# H6 and its neighbours: a nanobody on a DUF2188 domain

A histidine on the first strand of the target gives this site much of its character, because it can meet either an aromatic ring or a polar group. It belongs to a DUF2188 domain-containing protein from Methanobacterium, a family whose name marks a domain of unknown function. The binder was a nanobody that reached this histidine with two of its loops, CDR2 and CDR3. Every structure here was computed, and each reported effect rests on how a structure prediction model scored the interface; nothing was measured, and whether any of these designs really binds is unknown.

Target sequence: MAANIHVITGKKGGWDVKRDGAVKASGHFDTKEEAIEFAEKEGQRYNVEVFIHTEDGKIEKKESFGKNFYPG

Starting nanobody: QVQLVESGGGSVQAGGSLRLSCAASGSITSNMILGWFRQAPGKEREGVAALFVSIDTTYYANSVKGRFTVSLDNAKNTVYLQMNSLKPEDTALYYCAARDYRSSSGSFFTDFQYWGQGTQVTVSA

Predicted starting complex, target first:
């Protein structure tokens, strides 16, 4: 079961990166661009999807990260 | 599969409050978006509030921001819409709805699969 990653607005401004089921955000950033960069690194790390939300209730972008094969 | 039954509608004067309930039979899963919609006579149905369950994050239509609050009580398997500072323009049939968030890249207020029957809210001047 994948715990996908979401880029959402912060309750007091800014932007949060939060995983499915998490109580706390994984990170909080002043800009959306910083939050997206962090979320994409986390998506690659955990091989899960990243969902980028708008303030008004849309999923702006969905990025899928599959396993990368790395020859030994 | 989930079945949704709304309750708590009624008549109230402007400035008043109501709390709508949406009882779910079956499982509310962490992958769901739980939404409230409303439809006034002669108007298109519009999204009012959504709760993104897995991240405990809420979204609201601009017309209700600051006045309405959506919440989920997992123990009671019930979604609530707390409506404060009600206005005559809030008069409508209110629906509870649910969808899976993973199947769409569009608005949280589209492509809902499970719908309740609606509960009427009437706000008099």
């Amino acid at each position: 079961m994948a715990a996908n990653i979401h880029v959402i607005t912060g309750k007091k401004g800014g932007w949060d990166v939060k995983r499915d089921g998490a109580v706390k955000a994984s990170g909080h950033f002043d800009t959306k661009e910083e939050a997206i960069e962090f979320a994409e690194k986390e998506g690659q790390r955990y091989n899960v999807e990243v969902f980028i939300h708008t303030e008004d209730g849309k999923i702006e972008k969905k990025e899928s990260f599959g396993k990368n094969f790395y020859p030994g | 599969q989930v079945q949704l039954v709304e309750s708590g509608g009624g008549s109230v004067q402007a400035g008043g409050s109501l709390r709508l309930s949406c009882a779910a039979s079956g499982s509310i899963t962490s992958n769901m978006i739980l939404g409230w919609f409303r439809q006034a006579p002669g108007k298109e149905r519009e999204g009012v509030a959504a709760l993104f369950v897995s991240i405990d994050t809420t979204y609201y239509a601009n017309s209700v921001k600051g006045r309405f609050t959506v919440s989920l009580d997992n123990a009671k398997n019930t979604v609530y819409l707390q409506m404060n500072s009600l206005k005559p323009e809030d008069t409508a049939l209110y629906y509870c709805a649910a969808r899976d968030y993973r199947s769409s890249s569009g608005s949280f207020f589209t492509d809902f699969q499970y719908w309740g029957q609606g509960t009427q809210v009437t706000v008099s001047a």

Residues are numbered sequentially along each chain shown, not by an antibody scheme. The histidine is target H6. In the starting model, binder F52, I55 and Y101 all packed on it. Binder S54 sat at target D20 and G21, while binder Y59 and F108 lay further along, around target H53 and G57. This starting design was the first reference.

## CDR2 at the first strand

The first mutant carried I55Q, in CDR2. The I55Q variant was predicted to bind the target far less avidly than the reference, which stayed unchanged. Binder I55 had packed on target H6, I8 and K18, and its backbone had hydrogen-bonded to K18. With glutamine there, the model gave no placement of the loop that could be trusted. A likely reason is that a polar side chain was a poor replacement for a greasy one at a contact made largely by packing.

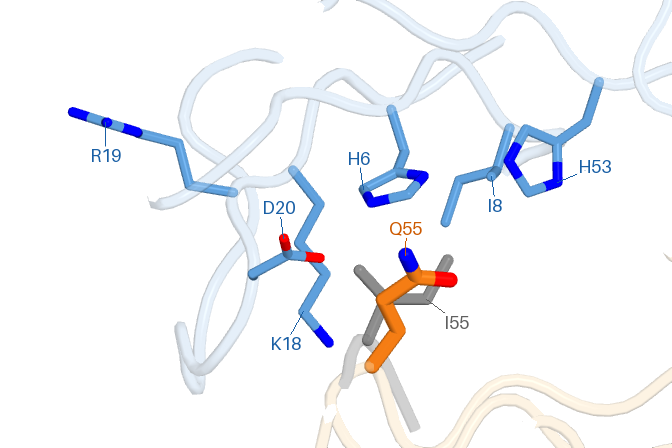
I55Q in close-up, with the old side chain in gray, the new one in orange and target residues, including H6, I8 and K18, in blue. These views use one predicted model apiece and draw its polar contacts as dashes; the discussion ignores those that don't recur across predictions.

## CDR3, from its far end to R102

The next mutation was F112Y, near the end of CDR3. The F112Y form of the binder was predicted to grip the target more tightly, so the mutation was carried into the reference. Neither the phenylalanine nor the tyrosine had a steady contact with the target, and the mutant even lost the hydrogen bond between binder Y59 and target H53. The contacts therefore do not explain the gain. The added hydroxyl may have acted within the nanobody itself, but that is only a guess.

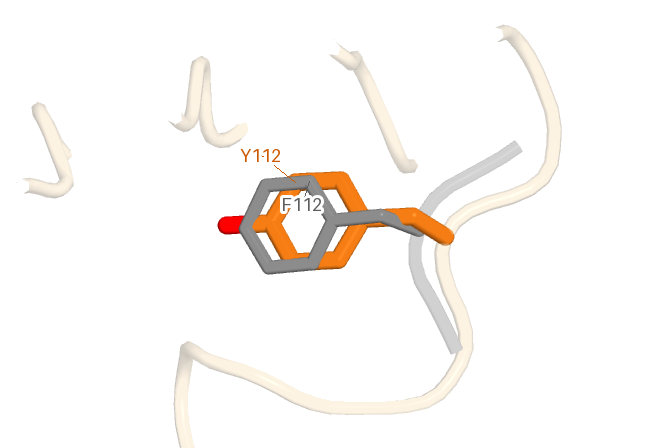
F112Y in close-up, with no target residue near enough to be drawn.

S103T came next, in the middle of CDR3. With this mutation, the binder was expected to bind the target about as before, and the reference was kept. Neither serine nor threonine at binder position 103 had a steady contact with the target. The two side chains are also close in character, both small and both bearing a hydroxyl, so a flat result was unsurprising.

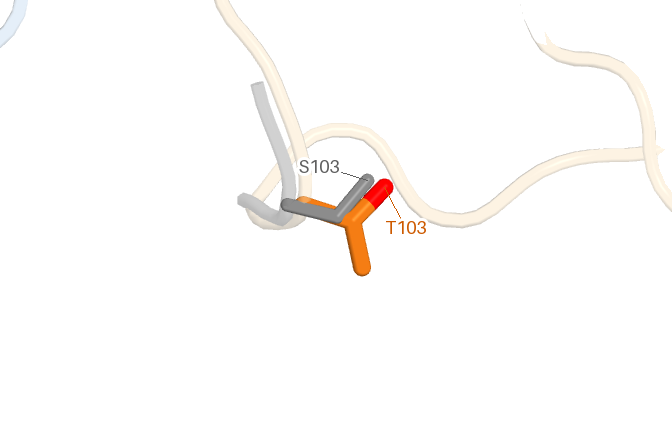
S103T in close-up, with no target residue near enough to be drawn.

The R102V mutant changed the neighbouring CDR3 residue. For R102V, the predicted verdict was impairment, and the reference stood. Binder R102 had packed on target F51 while its backbone hydrogen-bonded to target K62. Valine kept the backbone bond but lost the packing, probably because its side chain is so much shorter. The mutant did regain the hydrogen bond from binder Y59 to target H53, yet this did not make up the difference in the prediction.

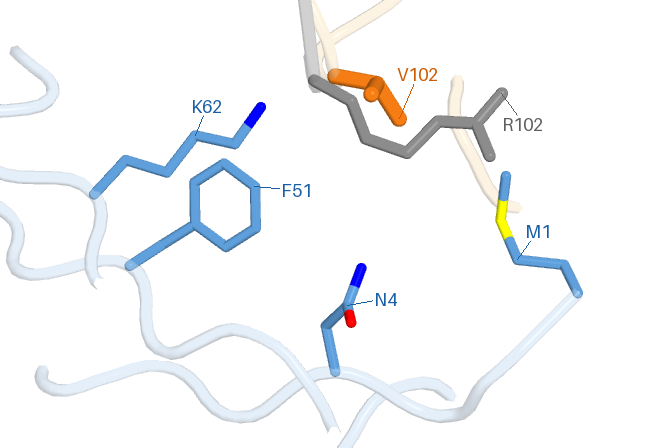
R102V in close-up, with target residues M1, N4, F51 and K62.

## The CDR2 aromatics near H53

F52I replaced an aromatic residue of CDR2 with an aliphatic one. The outcome of F52I was a predicted loss of binding to the target, and the mutation was dropped. Binder F52 had packed on target H6 and H53; isoleucine kept only a marginal touch on H53. The smaller side chain, with no aromatic ring, probably offered the two histidines too little surface. Here again the Y59 hydrogen bond to H53 returned without rescuing the mutant.

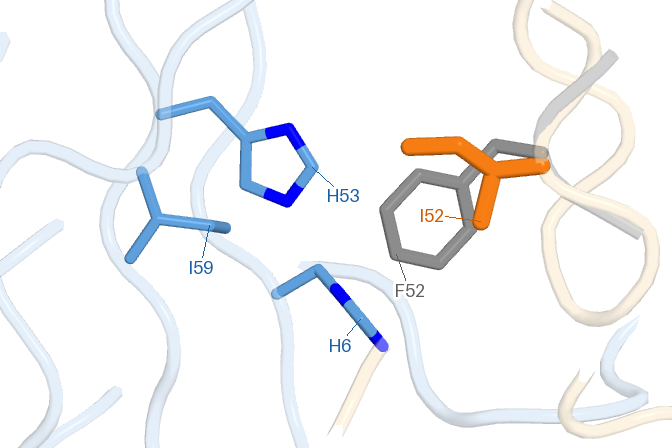
F52I in close-up, with target residues H6, H53 and I59.

Y59N was made a little further along CDR2. When Y59N was introduced, the model pointed to looser binding, and the reference was retained. In that reference, binder Y59 packed on target G57. Asparagine instead used its side chain to hydrogen-bond to the backbone of target D56. Elsewhere, binder Y101 gained a hydrogen bond to target H6, but binder F108 lost its backbone-to-backbone bond with G57. The likeliest reading is that a small polar group could not replace the packing surface of the tyrosine ring.

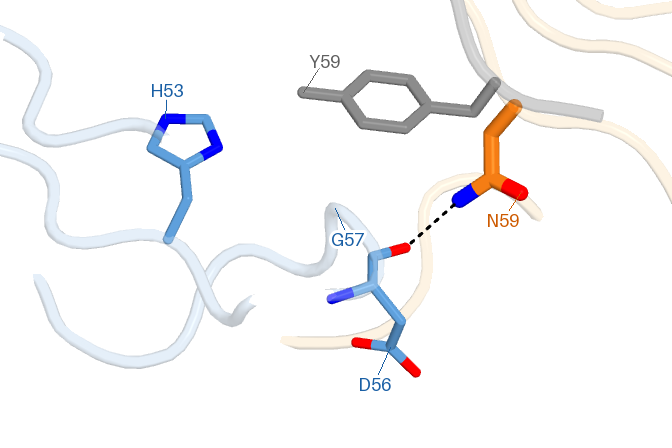
Y59N in close-up, with target residues H53, D56 and G57.

F52H returned to binder position 52, this time with another ring. The F52H variant was predicted to bind the target far less avidly than the reference, which again stayed in place. The phenylalanine's packing on target H6 and H53 was replaced by a model with no dependable placement for the histidine. Since histidine is aromatic, a ring alone evidently did not satisfy the model. Histidine's smaller, more polar ring may have suited this packing contact less well than phenylalanine's.

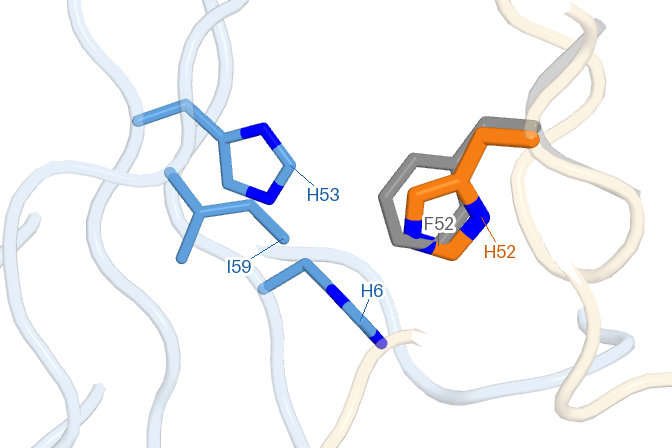
F52H in close-up, with target residues H6, H53 and I59.

## CDR3 at G57 and at the N4–D20 pocket

F108V trimmed a large aromatic residue in CDR3. The F108V form was predicted to grip the target more tightly, and it became the new reference, now holding F112Y and F108V together. Binder F108 had packed on target H53, G57, K58 and I59. Valine packed only on G57 and I59, but it kept the backbone-to-backbone hydrogen bond with G57. Binder Y59, meanwhile, regained its hydrogen bond to H53 and packed on both H53 and E55. The backbone bond from binder R102 to target K62 was lost. One plausible inference is that the smaller side chain left Y59 more room to use H53.

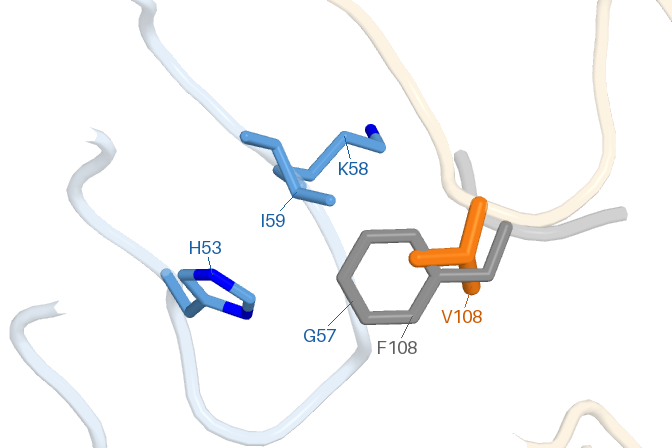
F108V in close-up, with target residues H53, G57, K58 and I59.

Y101I was made at the CDR3 tyrosine beside target N4 and D20. With this mutation, the binder was expected to bind the target much less readily, so the reference was unchanged. Binder Y101 had hydrogen-bonded to N4 and D20 and packed on H6, D20 and F51. Isoleucine kept just a faint touch on D20. It has neither a hydroxyl nor an aromatic ring, which probably accounts for much of the loss.

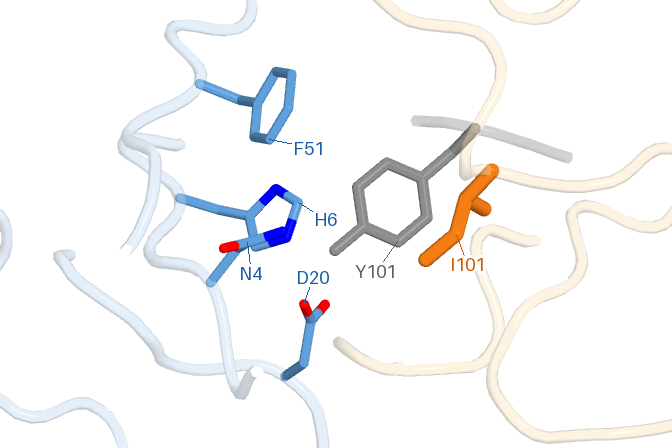
Y101I in close-up, with target residues N4, H6, D20 and F51.

## Y59 between H53 and G57

Y59T put a small, hydroxyl-bearing residue in place of the CDR2 tyrosine. For Y59T, the predicted verdict was impairment, and the reference held. Binder Y59 now had more to lose than when asparagine was tried: a hydrogen bond to target H53 and packing on H53, E55 and G57. Threonine made only slight contact with D56. Binder V108 also lost both its contacts with G57, and binder S105 exchanged its side-chain hydrogen bond to the K61 backbone for packing on I59. Threonine is probably too small to cover what the tyrosine covered, even with a hydroxyl of its own.

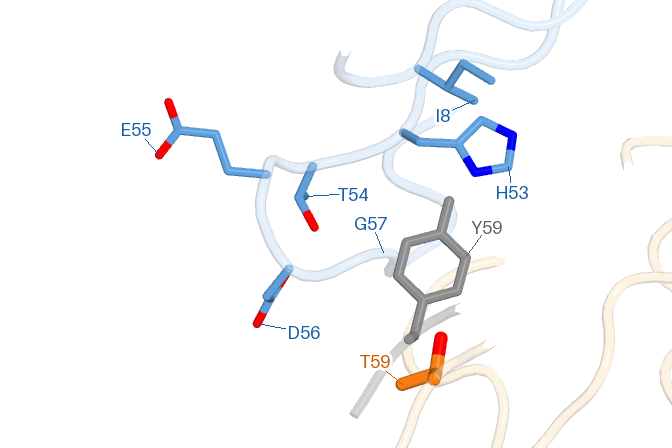
Y59T in close-up, with target residues including H53, E55, D56 and G57.

Y59L tried a larger, greasy side chain at the same binder position. The outcome of Y59L was a large predicted loss of binding to the target, and the mutation was not kept. The tyrosine's contacts with H53, E55 and G57 gave way to a model in which leucine had no reliable placement. Leucine offers bulk but no ring and no polar group, so greasiness alone was probably a poor substitute among these neighbours.

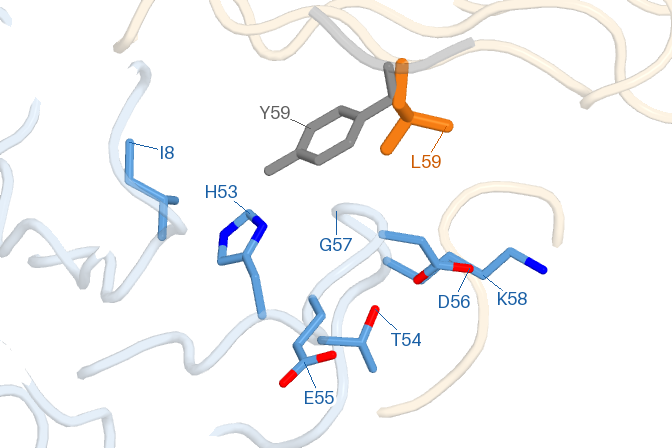
Y59L in close-up, with target residues including H53, E55, D56 and G57.

## CDR3 again: positions 108 and 101

V108K placed a long, charged residue where the reference had valine. When V108K was introduced, the model showed much looser binding, and valine was kept. Binder V108 had packed on target G57 and I59 and shared a backbone-to-backbone hydrogen bond with G57; lysine had no steady contact with the target. The losses spread to F52's packing on H6, S105's bond to the K61 backbone and G106's backbone bond with I59, although Y59 gained packing on D56. A positive charge was probably unwelcome in a nonpolar contact on a stretch that also holds target lysines K58 and K61.

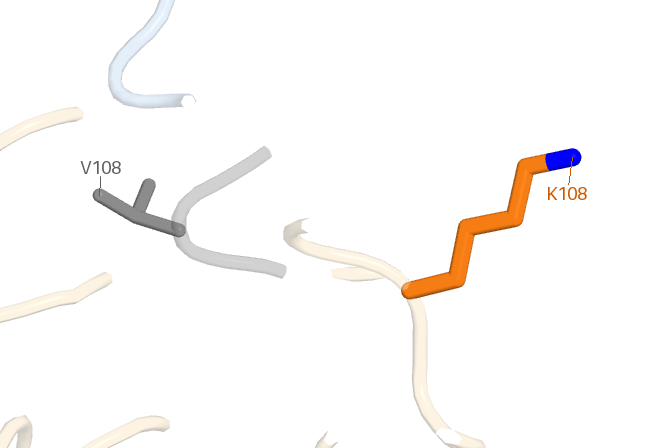
V108K in close-up, with the old binder laid onto the new pose and no target residue near enough to be drawn.

Y101F removed only the hydroxyl from the binder tyrosine. The Y101F variant was predicted to bind the target less avidly than the reference, which did not change. Phenylalanine still packed on target H6 and F51, but the hydrogen bonds to N4 and D20 were gone, as was the packing on D20. Binder R102 gained packing on F51, while Y59 lost E55 and V108 lost I59. The missing hydroxyl is the likely root of the deficit, since the ring itself remained.

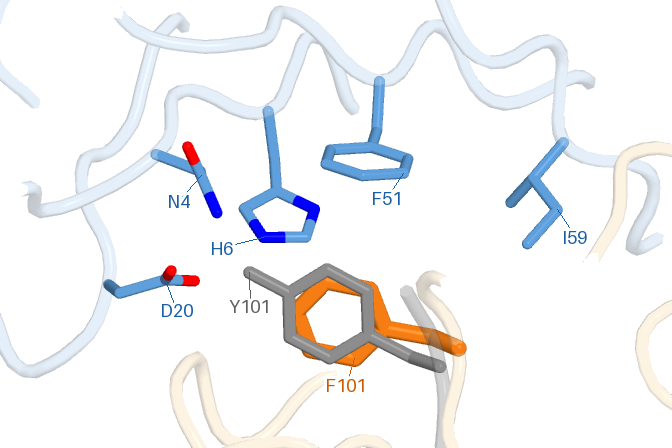
Y101F in close-up, with target residues including N4, H6, D20 and F51.

## The CDR1 edge and the K61 backbone

N31V was a mutation in CDR1, at the margin of the interface. The N31V form was predicted to grip the target about as tightly as the reference, which was left alone. Binder N31 had only grazed target M1, and valine had no steady contact at all. With so little contact at stake, replacing a polar side chain with a greasy one probably had little to disturb.

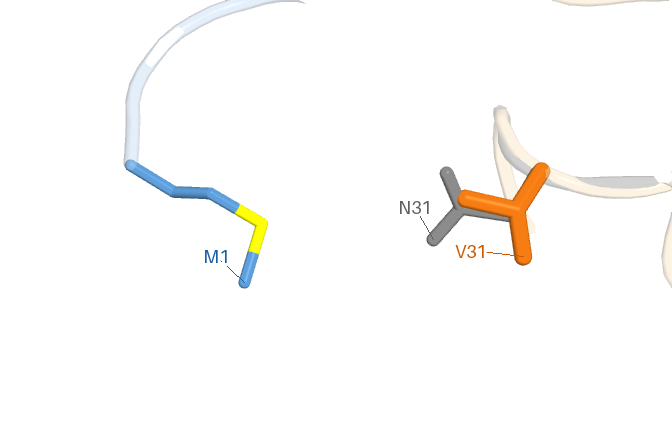
N31V in close-up, with target residue M1.

S105N changed a polar CDR3 residue for a larger polar one. With this mutation, the binder was expected to bind the target about as before, and serine stayed in the reference. The side chain of binder S105 had hydrogen-bonded to the backbone of target K61, and asparagine's side chain did the same. Keeping that polar contact probably explains the even result.

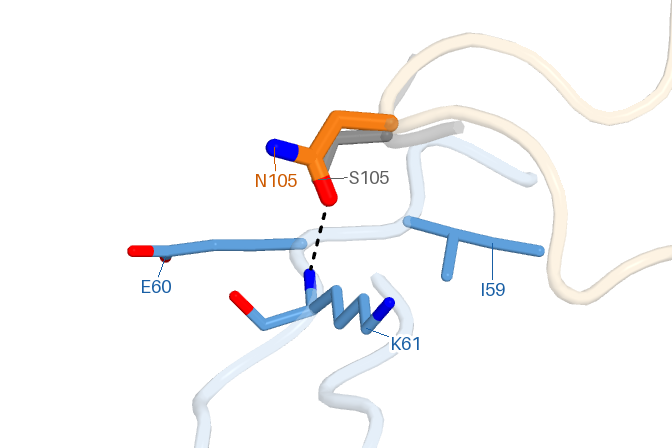
S105N in close-up, with target residues I59, E60 and K61.

## Beside D20, and back to CDR3

S54R put a large, positively charged residue beside the acidic target residue D20. For S54R, the predicted verdict was severe impairment, and the reference kept its serine. Binder S54 had hydrogen-bonded to D20, packed on it and shared a backbone-to-backbone bond with G21. Arginine came with no trustworthy placement. Its opposite charge might have seemed to suit D20, but its bulk was probably too much for a position filled by a small serine.

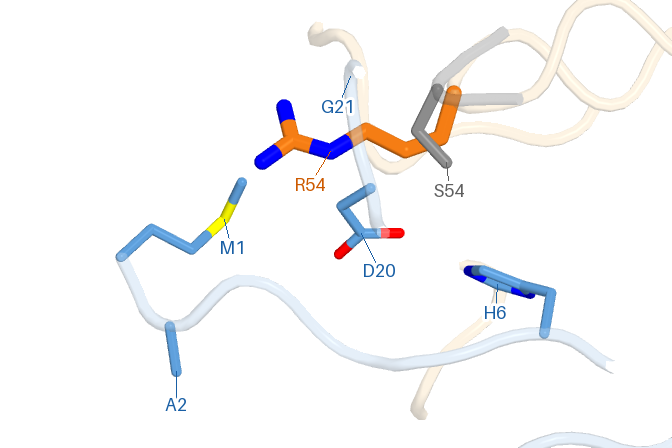
S54R in close-up, with target residues including H6, D20 and G21.

Y101V brought a small aliphatic residue to the binder tyrosine's position. The outcome of Y101V was a predicted loss of binding to the target, so tyrosine remained. Every contact with N4, H6, D20 and F51 disappeared, and binder Y59 lost its packing on E55. As with isoleucine, the absence of both ring and hydroxyl is the probable cause. The contacts do not explain why isoleucine was predicted to fare worse than valine, which touched even less.

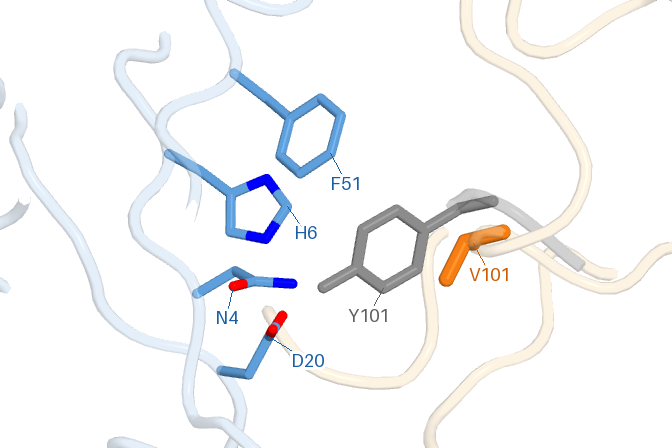
Y101V in close-up, with target residues N4, H6, D20 and F51.

S105D gave binder position 105 an acidic side chain. When S105D was introduced, the model showed nearly steady binding, and the reference was not replaced. Aspartate kept the side-chain hydrogen bond to the K61 backbone and added packing on target E60 and K61, while binder Y59 lost its packing on H53. Any benefit from a negative charge near K61 may have been offset by the nearby acid E60.

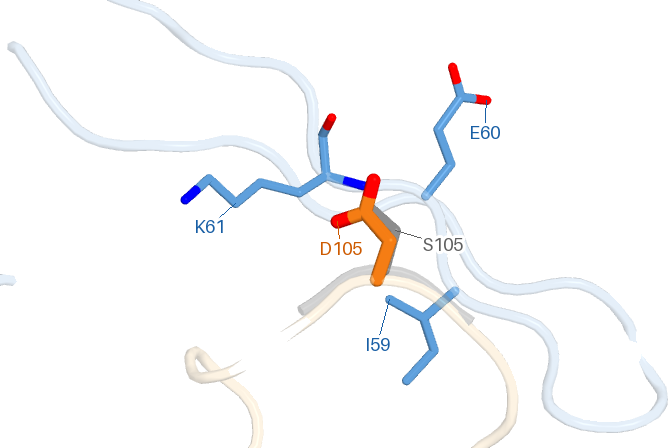
S105D in close-up, with target residues I59, E60 and K61.

## The final design

The best design overall was the reference carrying F112Y and F108V, predicted to be far better than the starting nanobody, with a confidently modelled interface.

Final nanobody: QVQLVESGGGSVQAGGSLRLSCAASGSITSNMILGWFRQAPGKEREGVAALFVSIDTTYYANSVKGRFTVSLDNAKNTVYLQMNSLKPEDTALYYCAARDYRSSSGSVFTDYQYWGQGTQVTVSA

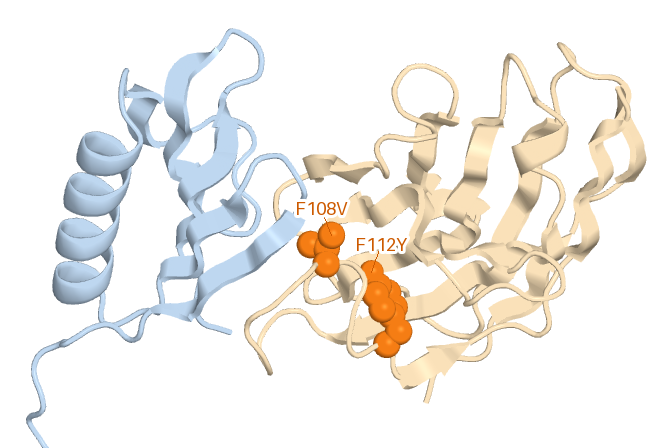
The whole final complex, with the target in pale blue, the binder in pale orange and the side chains that differ from the start as orange spheres.

## What this target wants from a binder

The predictions favor a tyrosine at binder position 101, where the ring packs on target H6 and F51 and the hydroxyl appears to matter for N4 and D20. Phenylalanine, isoleucine and valine all fell short. At position 52 they favor phenylalanine against H6 and H53, over both a smaller aliphatic and a more polar ring. At position 59 they favor tyrosine, which combines a ring with polarity; asparagine, threonine and leucine each lacked something.

Position 55 seems to want a greasy side chain beside H6 and K18, and position 54 a small one beside D20, though each rests on a single mutation. At position 108, a compact nonpolar residue was favored over a large aromatic, and a lysine is best avoided. Position 105 tolerated serine, asparagine and aspartate, all able to reach the K61 backbone. R102 favored binding over valine, but that was tested before F108V changed its surroundings. Positions 31 and 103 look permissive for the single changes tried. The benefit of tyrosine at position 112 remains unexplained by contacts, so it is worth keeping in this nanobody but is a weak basis for a general rule.